# A two-helix minibinder against a MerR-type protein

Let us begin with a methionine, a flexible, oily side chain lying on a helix between two glutamates. That mix of grease and charge belonged to our target, an HTH merR-type domain-containing protein from Dethiosulfovibrio, of which this sequence may be one domain.

The target: MVEKLLSFKEVAGKAGLGESRARTLRERYLKAVPFVGEGRSRRYTEVAASVLSRADELEKQGKRGRTVLNELLGSGSEYGLEDLKEVIENLEGEVAFLKGELSSMRRESSSLRRRVFHLESRVVSLETSGWNLRDFLRSILSFLDEMLDF

The starting binder: MSEEEKRKAIERLERQGEVLGVLARRLREIEDDLSEEEKDIVEELKEFIESLEDEFQRMYNFVKSL

Folding the sequences together gives this model.
């Protein structure tokens, strides 16, 4: 089952922590906090909330730095790996979907271009007539050349 | 896609949408003293423009959804 991806604000809320405290713990124990993405695209699962809550509890017990990190890694990293696998699979699916959509658009553009060439062939065979139609068809070809160039 | 890249793509597509509108208007303004074959071609073009508008809208919606 794919778990819901959360923002850091939502993670802090689920951990029962203020954002400032949650951010401090995240920075101190970043190696133990499961996430995907980089920079502003980081996303988290509920496991991240459990890790931050436990880190807060361990610090309140008087434990510090390396000791807290080692305890988090010993218990939290296996949960994080499964969540990360699910997120990676979802991202791979999104990439495949986007590639499929782009291929479909390219096929439709090719089909439309073939239809325009057929119409242009008909118009060219009409001597002296259809000058406006010929210009119109060339305008369509110019549009099609630029349409997928977004 | 960064927000800047998305914004630039949307702006370009909106300009392209204006071009498509001009093409559709030009089609409607072609004079009525056409031959029977030219009238057939114009009718086929009207159907083609509808297809093109549909595909353009699909592409525009795709980019906006990124």
């Amino acid at each position: 089952m794919v778990e819901k991806l959360l923002s850091f604000k939502e993670v802090a809320g689920k951990a029962g922590l203020g954002e400032s405290r949650a951010r401090t713990l995240r920075e101190r124990y970043l190696k133990a906090v499961p996430f995907v993405g980089e920079g502003r695209s980081r996303r988290y699962t509920e496991v991240a909330a459990s890790v931050l809550s436990r880190a807060d509890e361990l610090e309140k017990q008087g434990k510090r730095g390396r000791t807290v990190l080692n305890e988090l890694l010993g218990s939290g990293s296996e949960y994080g790996l499964e969540d990360l696998k699910e997120v990676i699979e979802n991202l791979e699916g999104e990439v495949a979907f986007l590639k499929g959509e782009l291929s479909s658009m390219r096929r439709e553009s090719s089909s439309l271009r073939r239809r325009v060439f057929h119409l242009e062939s008909r118009v060219v065979s009409l001597e002296t007539s259809g000058w406006n139609l010929r210009d119109f068809l060339r305008s369509i070809l110019s549009f099609l050349d630029e349409m997928l160039d977004f | 896609m960064s927000e800047e890249e998305k914004r630039k793509a949307i702006e370009r597509l909106e300009r392209q949408g204006e071009v498509l509108g001009v093409l559709a208007r030009r089609l409607r303004e072609i004079e009525d003293d056409l031959s029977e074959e030219e009238k057939d071609i114009v009718e086929e073009l009207k159907e083609f423009i509808e297809s093109l508008e549909d595909e353009f809208q699909r592409m525009y919606n795709f980019v906006k959804s990124l």

Every structure and outcome here was predicted by a model, and none was tested at the bench.

The methionine was the target's M105. Our binder had 66 residues, so any higher number belongs to the target. Each step made replacements in the current lead and was judged against it. We began with a design that the model could not place confidently on the target.

## 1. E37Q and E44R

Two glutamates on the binder's second helix, neither with known contacts, became glutamine and arginine. The calculation disfavored the pair. The binding position stayed uncertain, so no contact could tell us why removing negative charge and adding positive charge did harm.

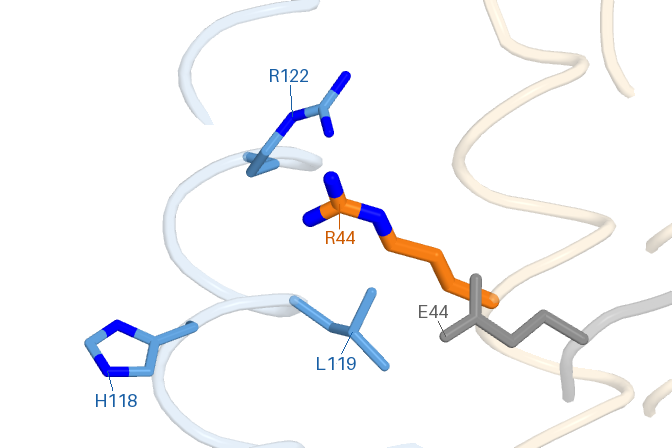
E44R near target H118, L119 and R122, with the old side chain gray, the new one orange and target residues blue. Only one of the repeated predictions is pictured each time, with dashes for its possible hydrogen bonds; a bond that most other predictions lack is treated as absent in the text.

## 2. E44D and R58K

These second-helix replacements kept both charges on shorter side chains, again with no known partners. The prediction hardly moved. The binder remained unplaced, and the starting design stayed the current lead.

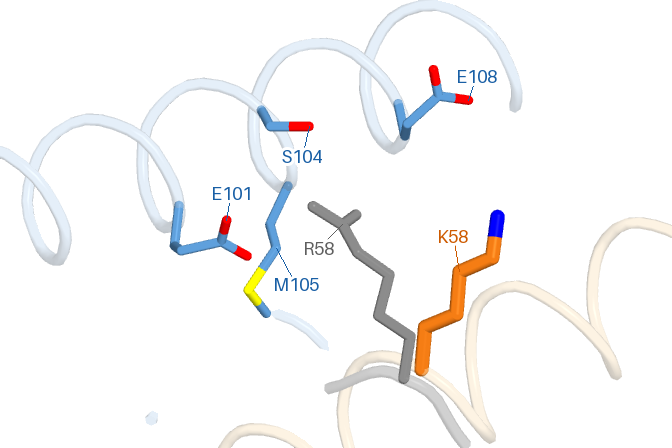
R58K near target E101, S104, M105 and E108.

## 3. E37D and S51E

On the same helix, one acid was shortened and a serine became another acid. The calculation had no real preference. With no dependable placement before or after, we had no contacts to compare.

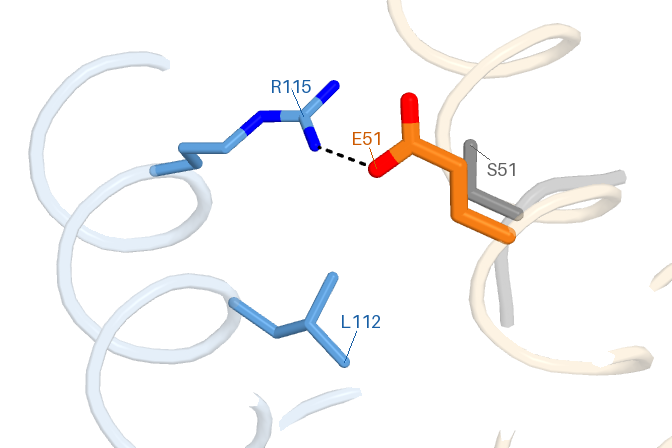
S51E beside target L112 and R115.

## 4. I41V and F62L

Here two hydrophobic residues of the second helix, their partners unknown, were made smaller. By the model, binding was about as likely as before, and the binder's position was still unsettled.

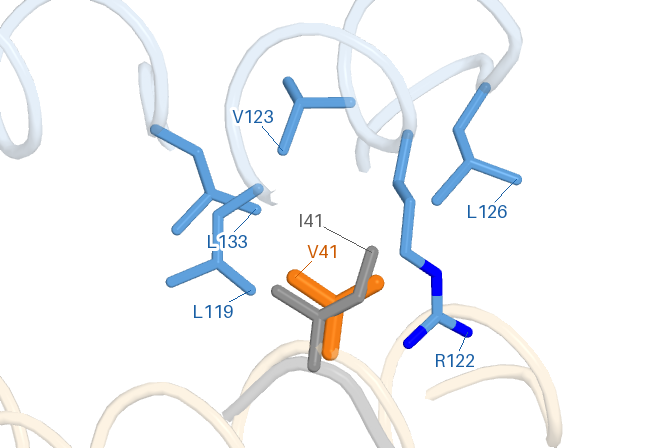
I41V among target L119, R122, V123, L126 and L133.

## 5. L20M and I41R

A first-helix leucine became methionine, and a second-helix isoleucine became arginine, with no established contacts for either. This design was less likely to bind, by the model. Putting charge at an oily position may have been costly, but no reliable structure emerged to support that.

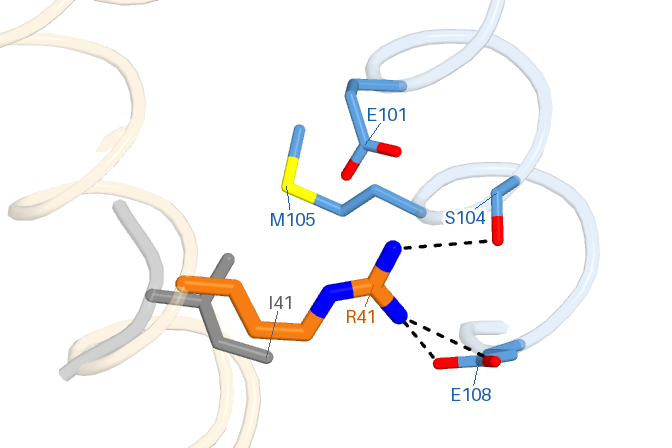
I41R with target E101, S104, M105 and E108, the old binder laid onto the new pose.

## 6. R26I and I41V

A first-helix arginine gave way to isoleucine, and position 41 again took valine. Neither old residue had a known partner. The calculation was indifferent, the binder remained unplaced, and we kept the starting design.

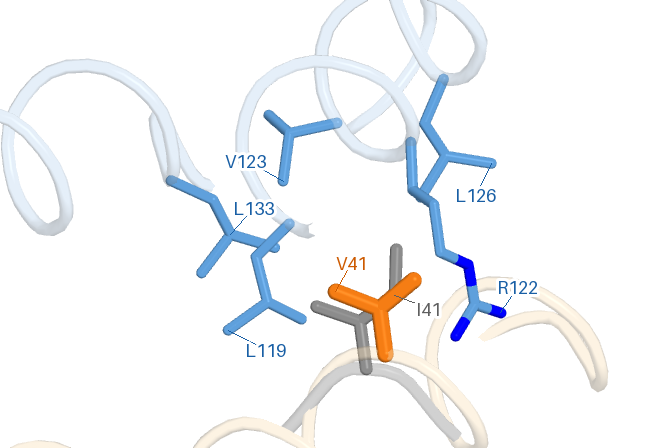
I41V with target L119, R122, V123, L126 and L133.

## 7. R26Q and F48L

The same arginine became glutamine, while a phenylalanine midway along the second helix became leucine, both still without known contacts.

The modelled interface improved, and this became the current lead. We now had a confident placement: binder L48 rested against target R115, V116 and I140, while Q26 grazed W131 and F136. Leucine perhaps fitted between the target's helices better than a rigid ring, although the two replacements arrived together.

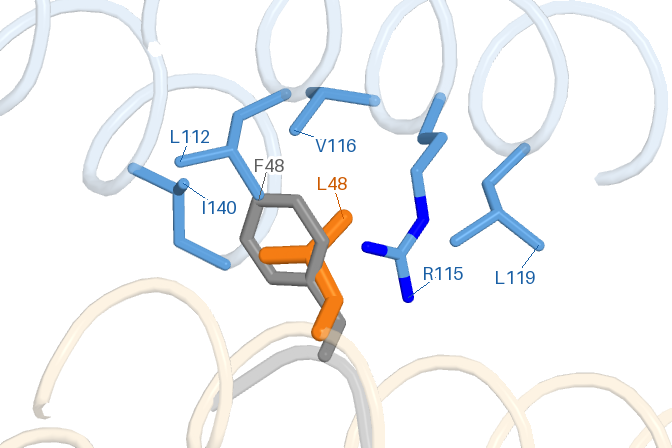
F48L among target L112, R115, V116, L119 and I140.

## 8. L27V and L48F

Binder L27, on the first helix, lay against target F136, and L48 against R115, V116 and I140. We saw the first shortened and the second returned to phenylalanine.

The calculation disfavored this, and the confident placement vanished. That fitted the idea that position 48 suited leucine better than a ring, though the shorter V27 may have contributed.

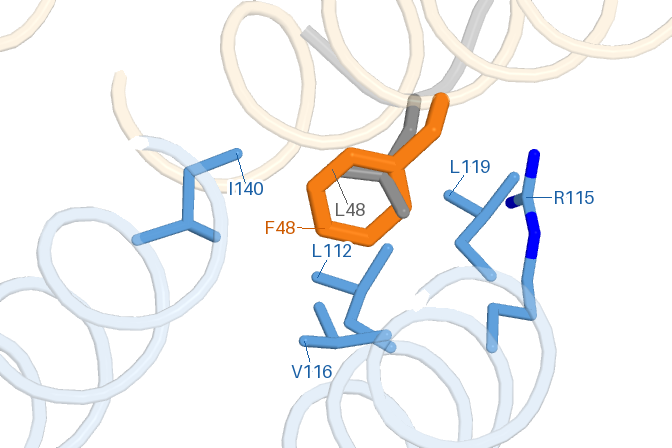
L48F among target L112, R115, V116, L119 and I140.

## 9. I41L and E55H

Both positions lay on the second helix. I41 had touched target R122, V123 and L126, and E55 had touched M105, E108 and M147.

Binding became more likely, by the model, and both replacements were kept. H55 retained those neighbours, reached L112 and formed a hydrogen bond to S109. L41 only brushed the area from L119 to L133. Removing an acid beside the target's E108 plausibly relieved repulsion, but histidine was not tested alone.

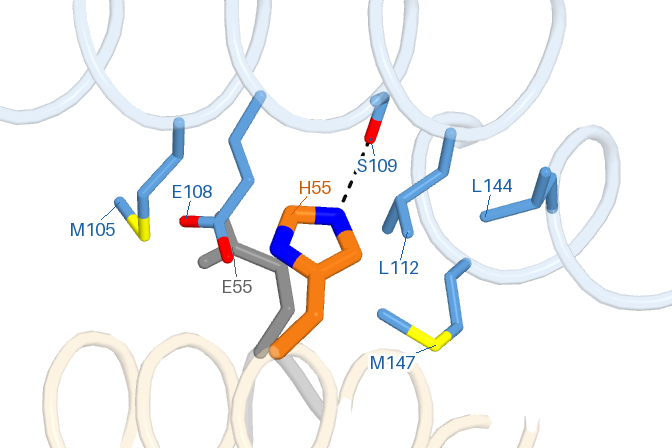
E55H with target M105, E108, S109, L112, L144 and M147.

## 10. L52M and M59Q

Also on the second helix, L52 had leaned on target I140, F143 and L144, and M59 on M105, M147 and F150.

The calculation favored the pair, giving us a new current lead. M52 reached L112, L144 and L148, while Q59 made only glancing contact with M105 and F150. The first helix gained hydrophobic contacts, V19 with F143, L20 with M147 and L27 with I140, while R12 and Q16 lost some contacts. Flexible methionine may have let both helices settle more snugly.

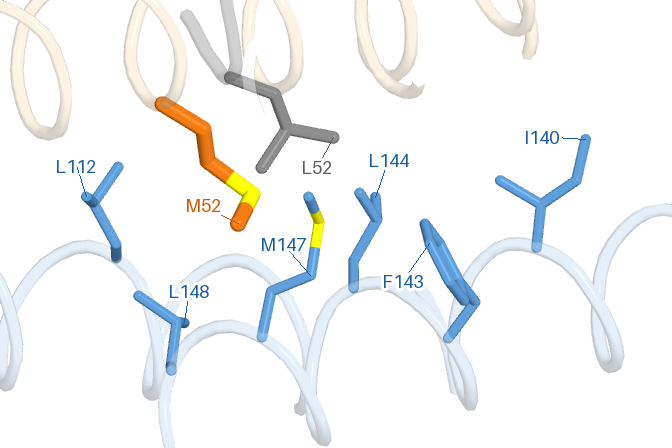
L52M among target L112, I140, F143, L144, M147 and L148.

## 11. L23I and R58Y

First-helix L23 had contacted target I140 and F143. Second-helix R58 had formed salt bridges with E101 and E108, hydrogen-bonded to S104 and lain across M105.

The modelled interface deteriorated sharply. I23 added F136, while Y58 kept M105 and a hydrogen bond to E101 but lost the salt bridges. Binder L20 also left M147, and L27 left I140. Either the missing charge or this first-helix rearrangement could have mattered.

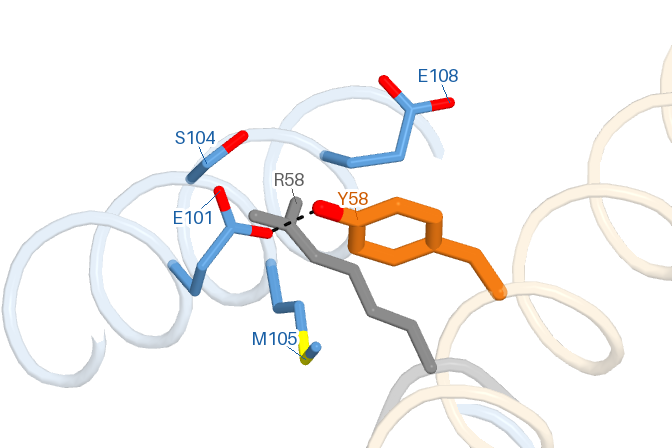
R58Y facing target E101, S104, M105 and E108.

## 12. E44W and R58I

Two charged residues of the second helix became hydrophobic. E44 had touched target L119 and paired with R122, and R58 had paired with E101 and E108.

This design was far less likely to bind, by the model, which could no longer place it confidently. Losing charge pairs at both sites together was a likely cause, though tryptophan's bulk was another candidate.

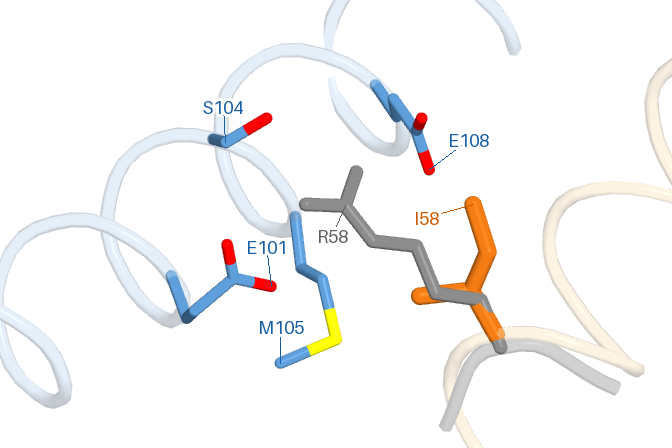
R58I with target E101, S104, M105 and E108, the variant laid onto the earlier design's pose.

## 13. Q26I and E44D

First-helix Q26 had only skimmed target F136, while E44 had touched L119 and held its salt bridge to R122.

The calculation favored the result, and it became the current lead. I26 sat properly against F136, D44 let go of L119 but kept R122, and the binder's L66 reached L98. Some contacts with I140 and L144 disappeared. An oily side chain probably suited the aromatic ring, though neither replacement was isolated. Both residues had appeared in earlier, unplaced designs without evident benefit.

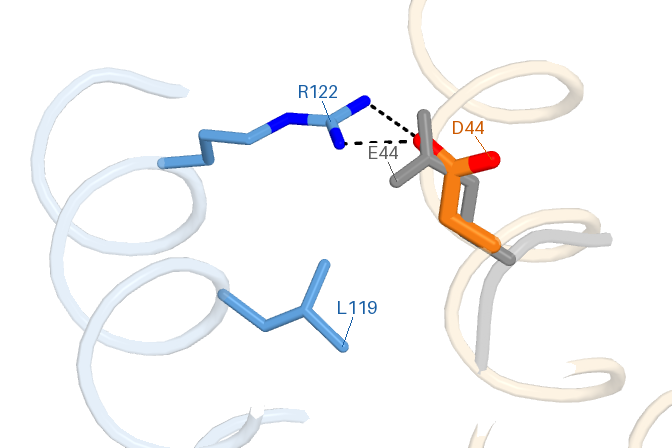
E44D beside target L119 and R122.

## 14. L45I and R58Y

L45, on the second helix, had nestled against target L119, I140 and L141, and R58 still bridged E101 and E108.

The prediction stayed about level, so the current lead stood. I45 traded I140 for L137, and Y58 again lost the salt bridges while keeping a hydrogen bond to E101. New hydrophobic contacts from binder L27, V42 and I49 may have compensated. So tyrosine at 58 was tolerable in this setting, and could not alone account for step 11.

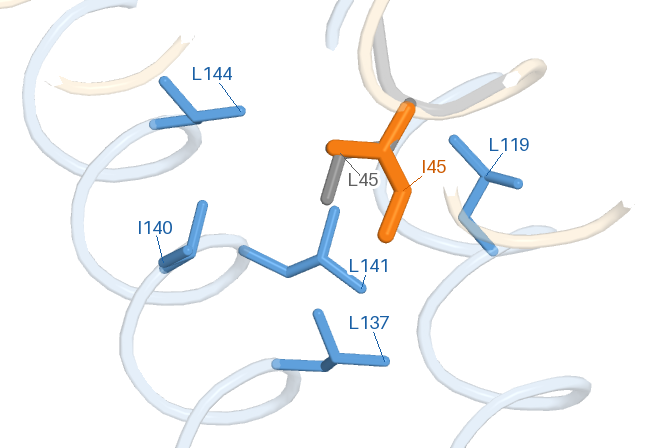
L45I among target L119, L137, I140, L141 and L144.

## 15. Q16K and L23I

On the first helix, Q16 had touched target M147, and L23 had touched I140.

The calculation found little to choose between the designs, and neither replacement was kept. K16 added a hydrogen bond to the backbone of M147 and I23 added F143, while binder M52 lost M147. Notice that extra contacts did not guarantee a predicted gain.

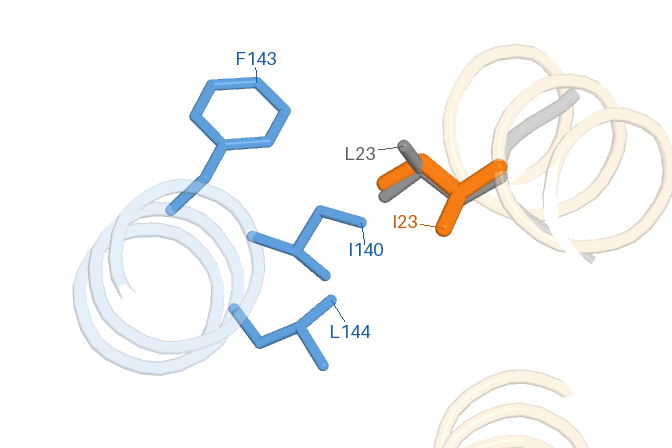
L23I with target I140, F143 and L144.

## 16. L34K and E38H

L34, in the binder's connecting loop, had rested on target L133. Nearby E38, on the second helix, had contacted L126, T128 and L133 and hydrogen-bonded to the backbone of S129.

The pair was strongly disfavored by the calculation. K34 touched only T128 and H38 only L126, so both left L133 and the hydrogen bond was gone. This end of the interface seemed to depend on the leucine, the glutamate or both.

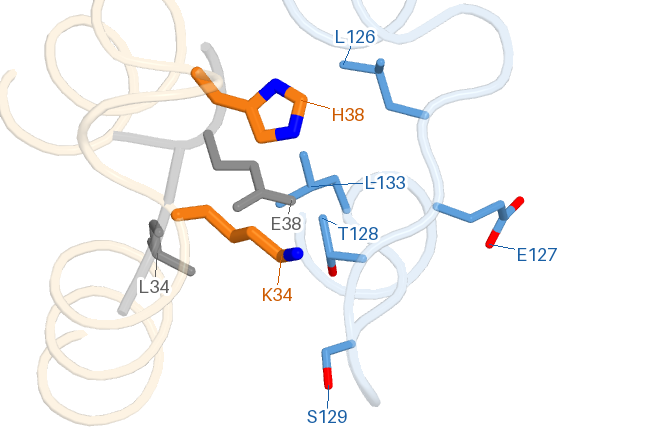
E38H and L34K near target L126, E127, T128, S129 and L133.

## 17. L23I and K46I

Binder L23 lay against target I140, whereas second-helix K46 had no lasting contact with the target.

Predicted binding was essentially unchanged, and the current lead remained. I23 again added F143, and I46 found no partner, so its extra hydrophobicity presumably had little to offer. Isoleucine at 23 now looked tolerable too, leaving the steep drop in step 11 without a single culprit.

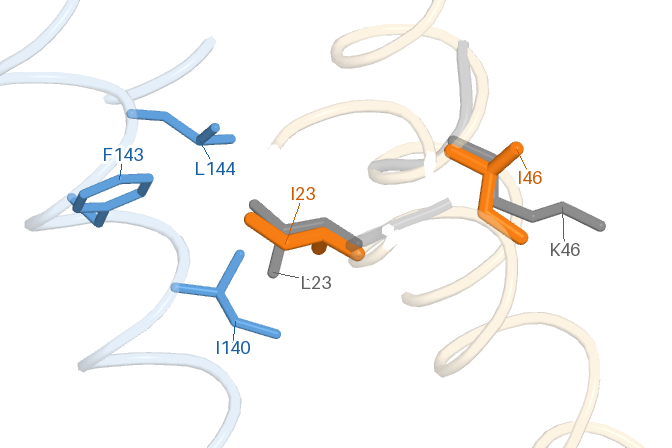
L23I and K46I, with target I140, F143 and L144.

## 18. L20Y and L66K

First-helix L20 had touched target M147, and L66, at the binder's tip, had touched L98.

The modelled interface deteriorated greatly. Y20 lay against F143 and L144 instead, binder M52 also lost M147, and K66 made no steady contact. The ring may have disturbed the fit around M147, while a charged lysine was probably a poor partner for L98.

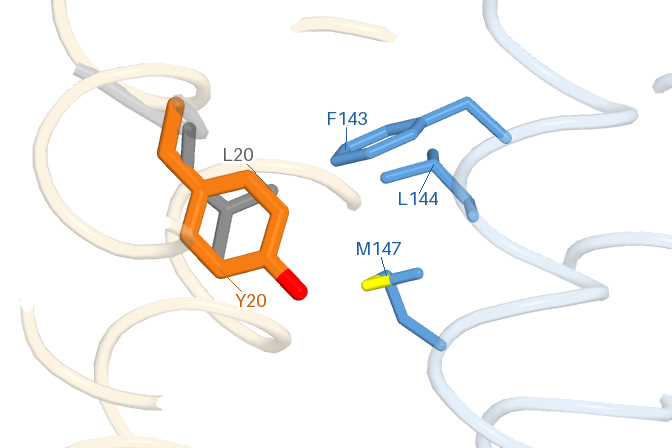
L20Y with target F143, L144 and M147.

## 19. E37V and F62Y

Near opposite ends of the second helix, E37 had touched target L126, and F62 had covered L98, E101, L102 and M105.

By the model, binding was neither clearly more nor less likely, so the pair was not kept. V37 just grazed L126, and Y62 lost L102 but retained the rest. Much of the ring's fit apparently survived the added hydroxyl.

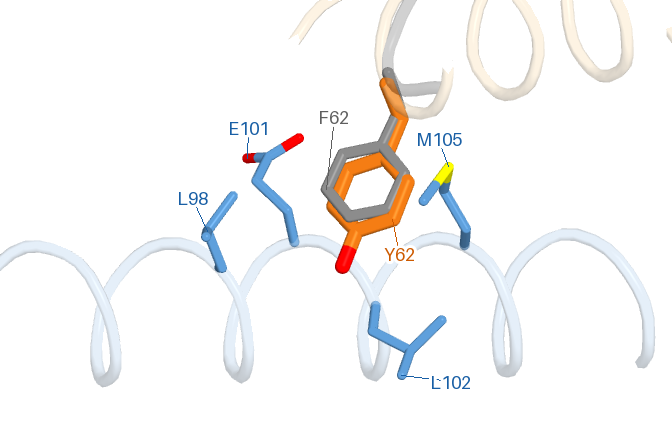
F62Y among target L98, E101, L102 and M105.

## What this target wanted

The best design overall came from step 13, carrying R26I, I41L, E44D, F48L, L52M, E55H and M59Q. It had a confidently modelled interface and was predicted to be far more likely to bind than the start.

Its sequence: MSEEEKRKAIERLERQGEVLGVLARILREIEDDLSEEEKDLVEDLKELIESMEDHFQRQYNFVKSL

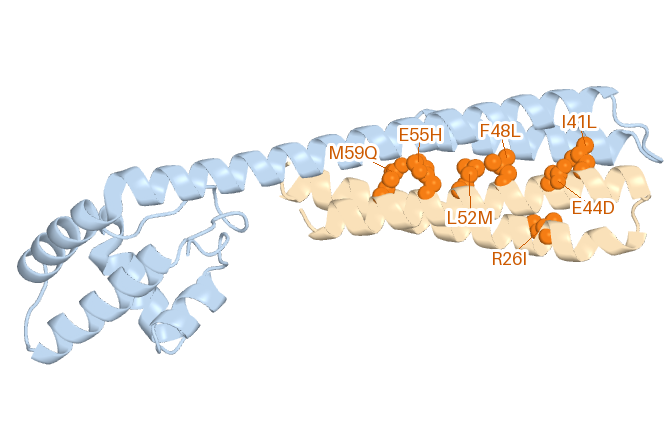
The whole final complex, with the target pale blue, the binder pale orange and side chains that differ from the start as orange spheres.

The predictions favored a long hydrophobic stripe on the binder's second helix: leucines at 41, 45 and 48, methionine at 52 and an aromatic ring at 62. The first helix added aliphatic residues at 19, 20, 23 and 26 against target F143, M147, I140 and F136. L34 and L66 covered L133 and L98 at either end.

Along the edges, the predictions favored matched polar groups: an acid at 44 for R122, glutamate at 38 for the S129 backbone, and histidine at 55 near E108. Arginine at 58 paired with the glutamates flanking our opening methionine, though tyrosine was once tolerated.

Designs fared worse in the calculation with rings at 20, 44 or 48, positive charge at 34, 41, 44 or 66, histidine at 38 or isoleucine at 58. Since replacements always came in pairs, those are choices to be wary of, with individual blame unproven.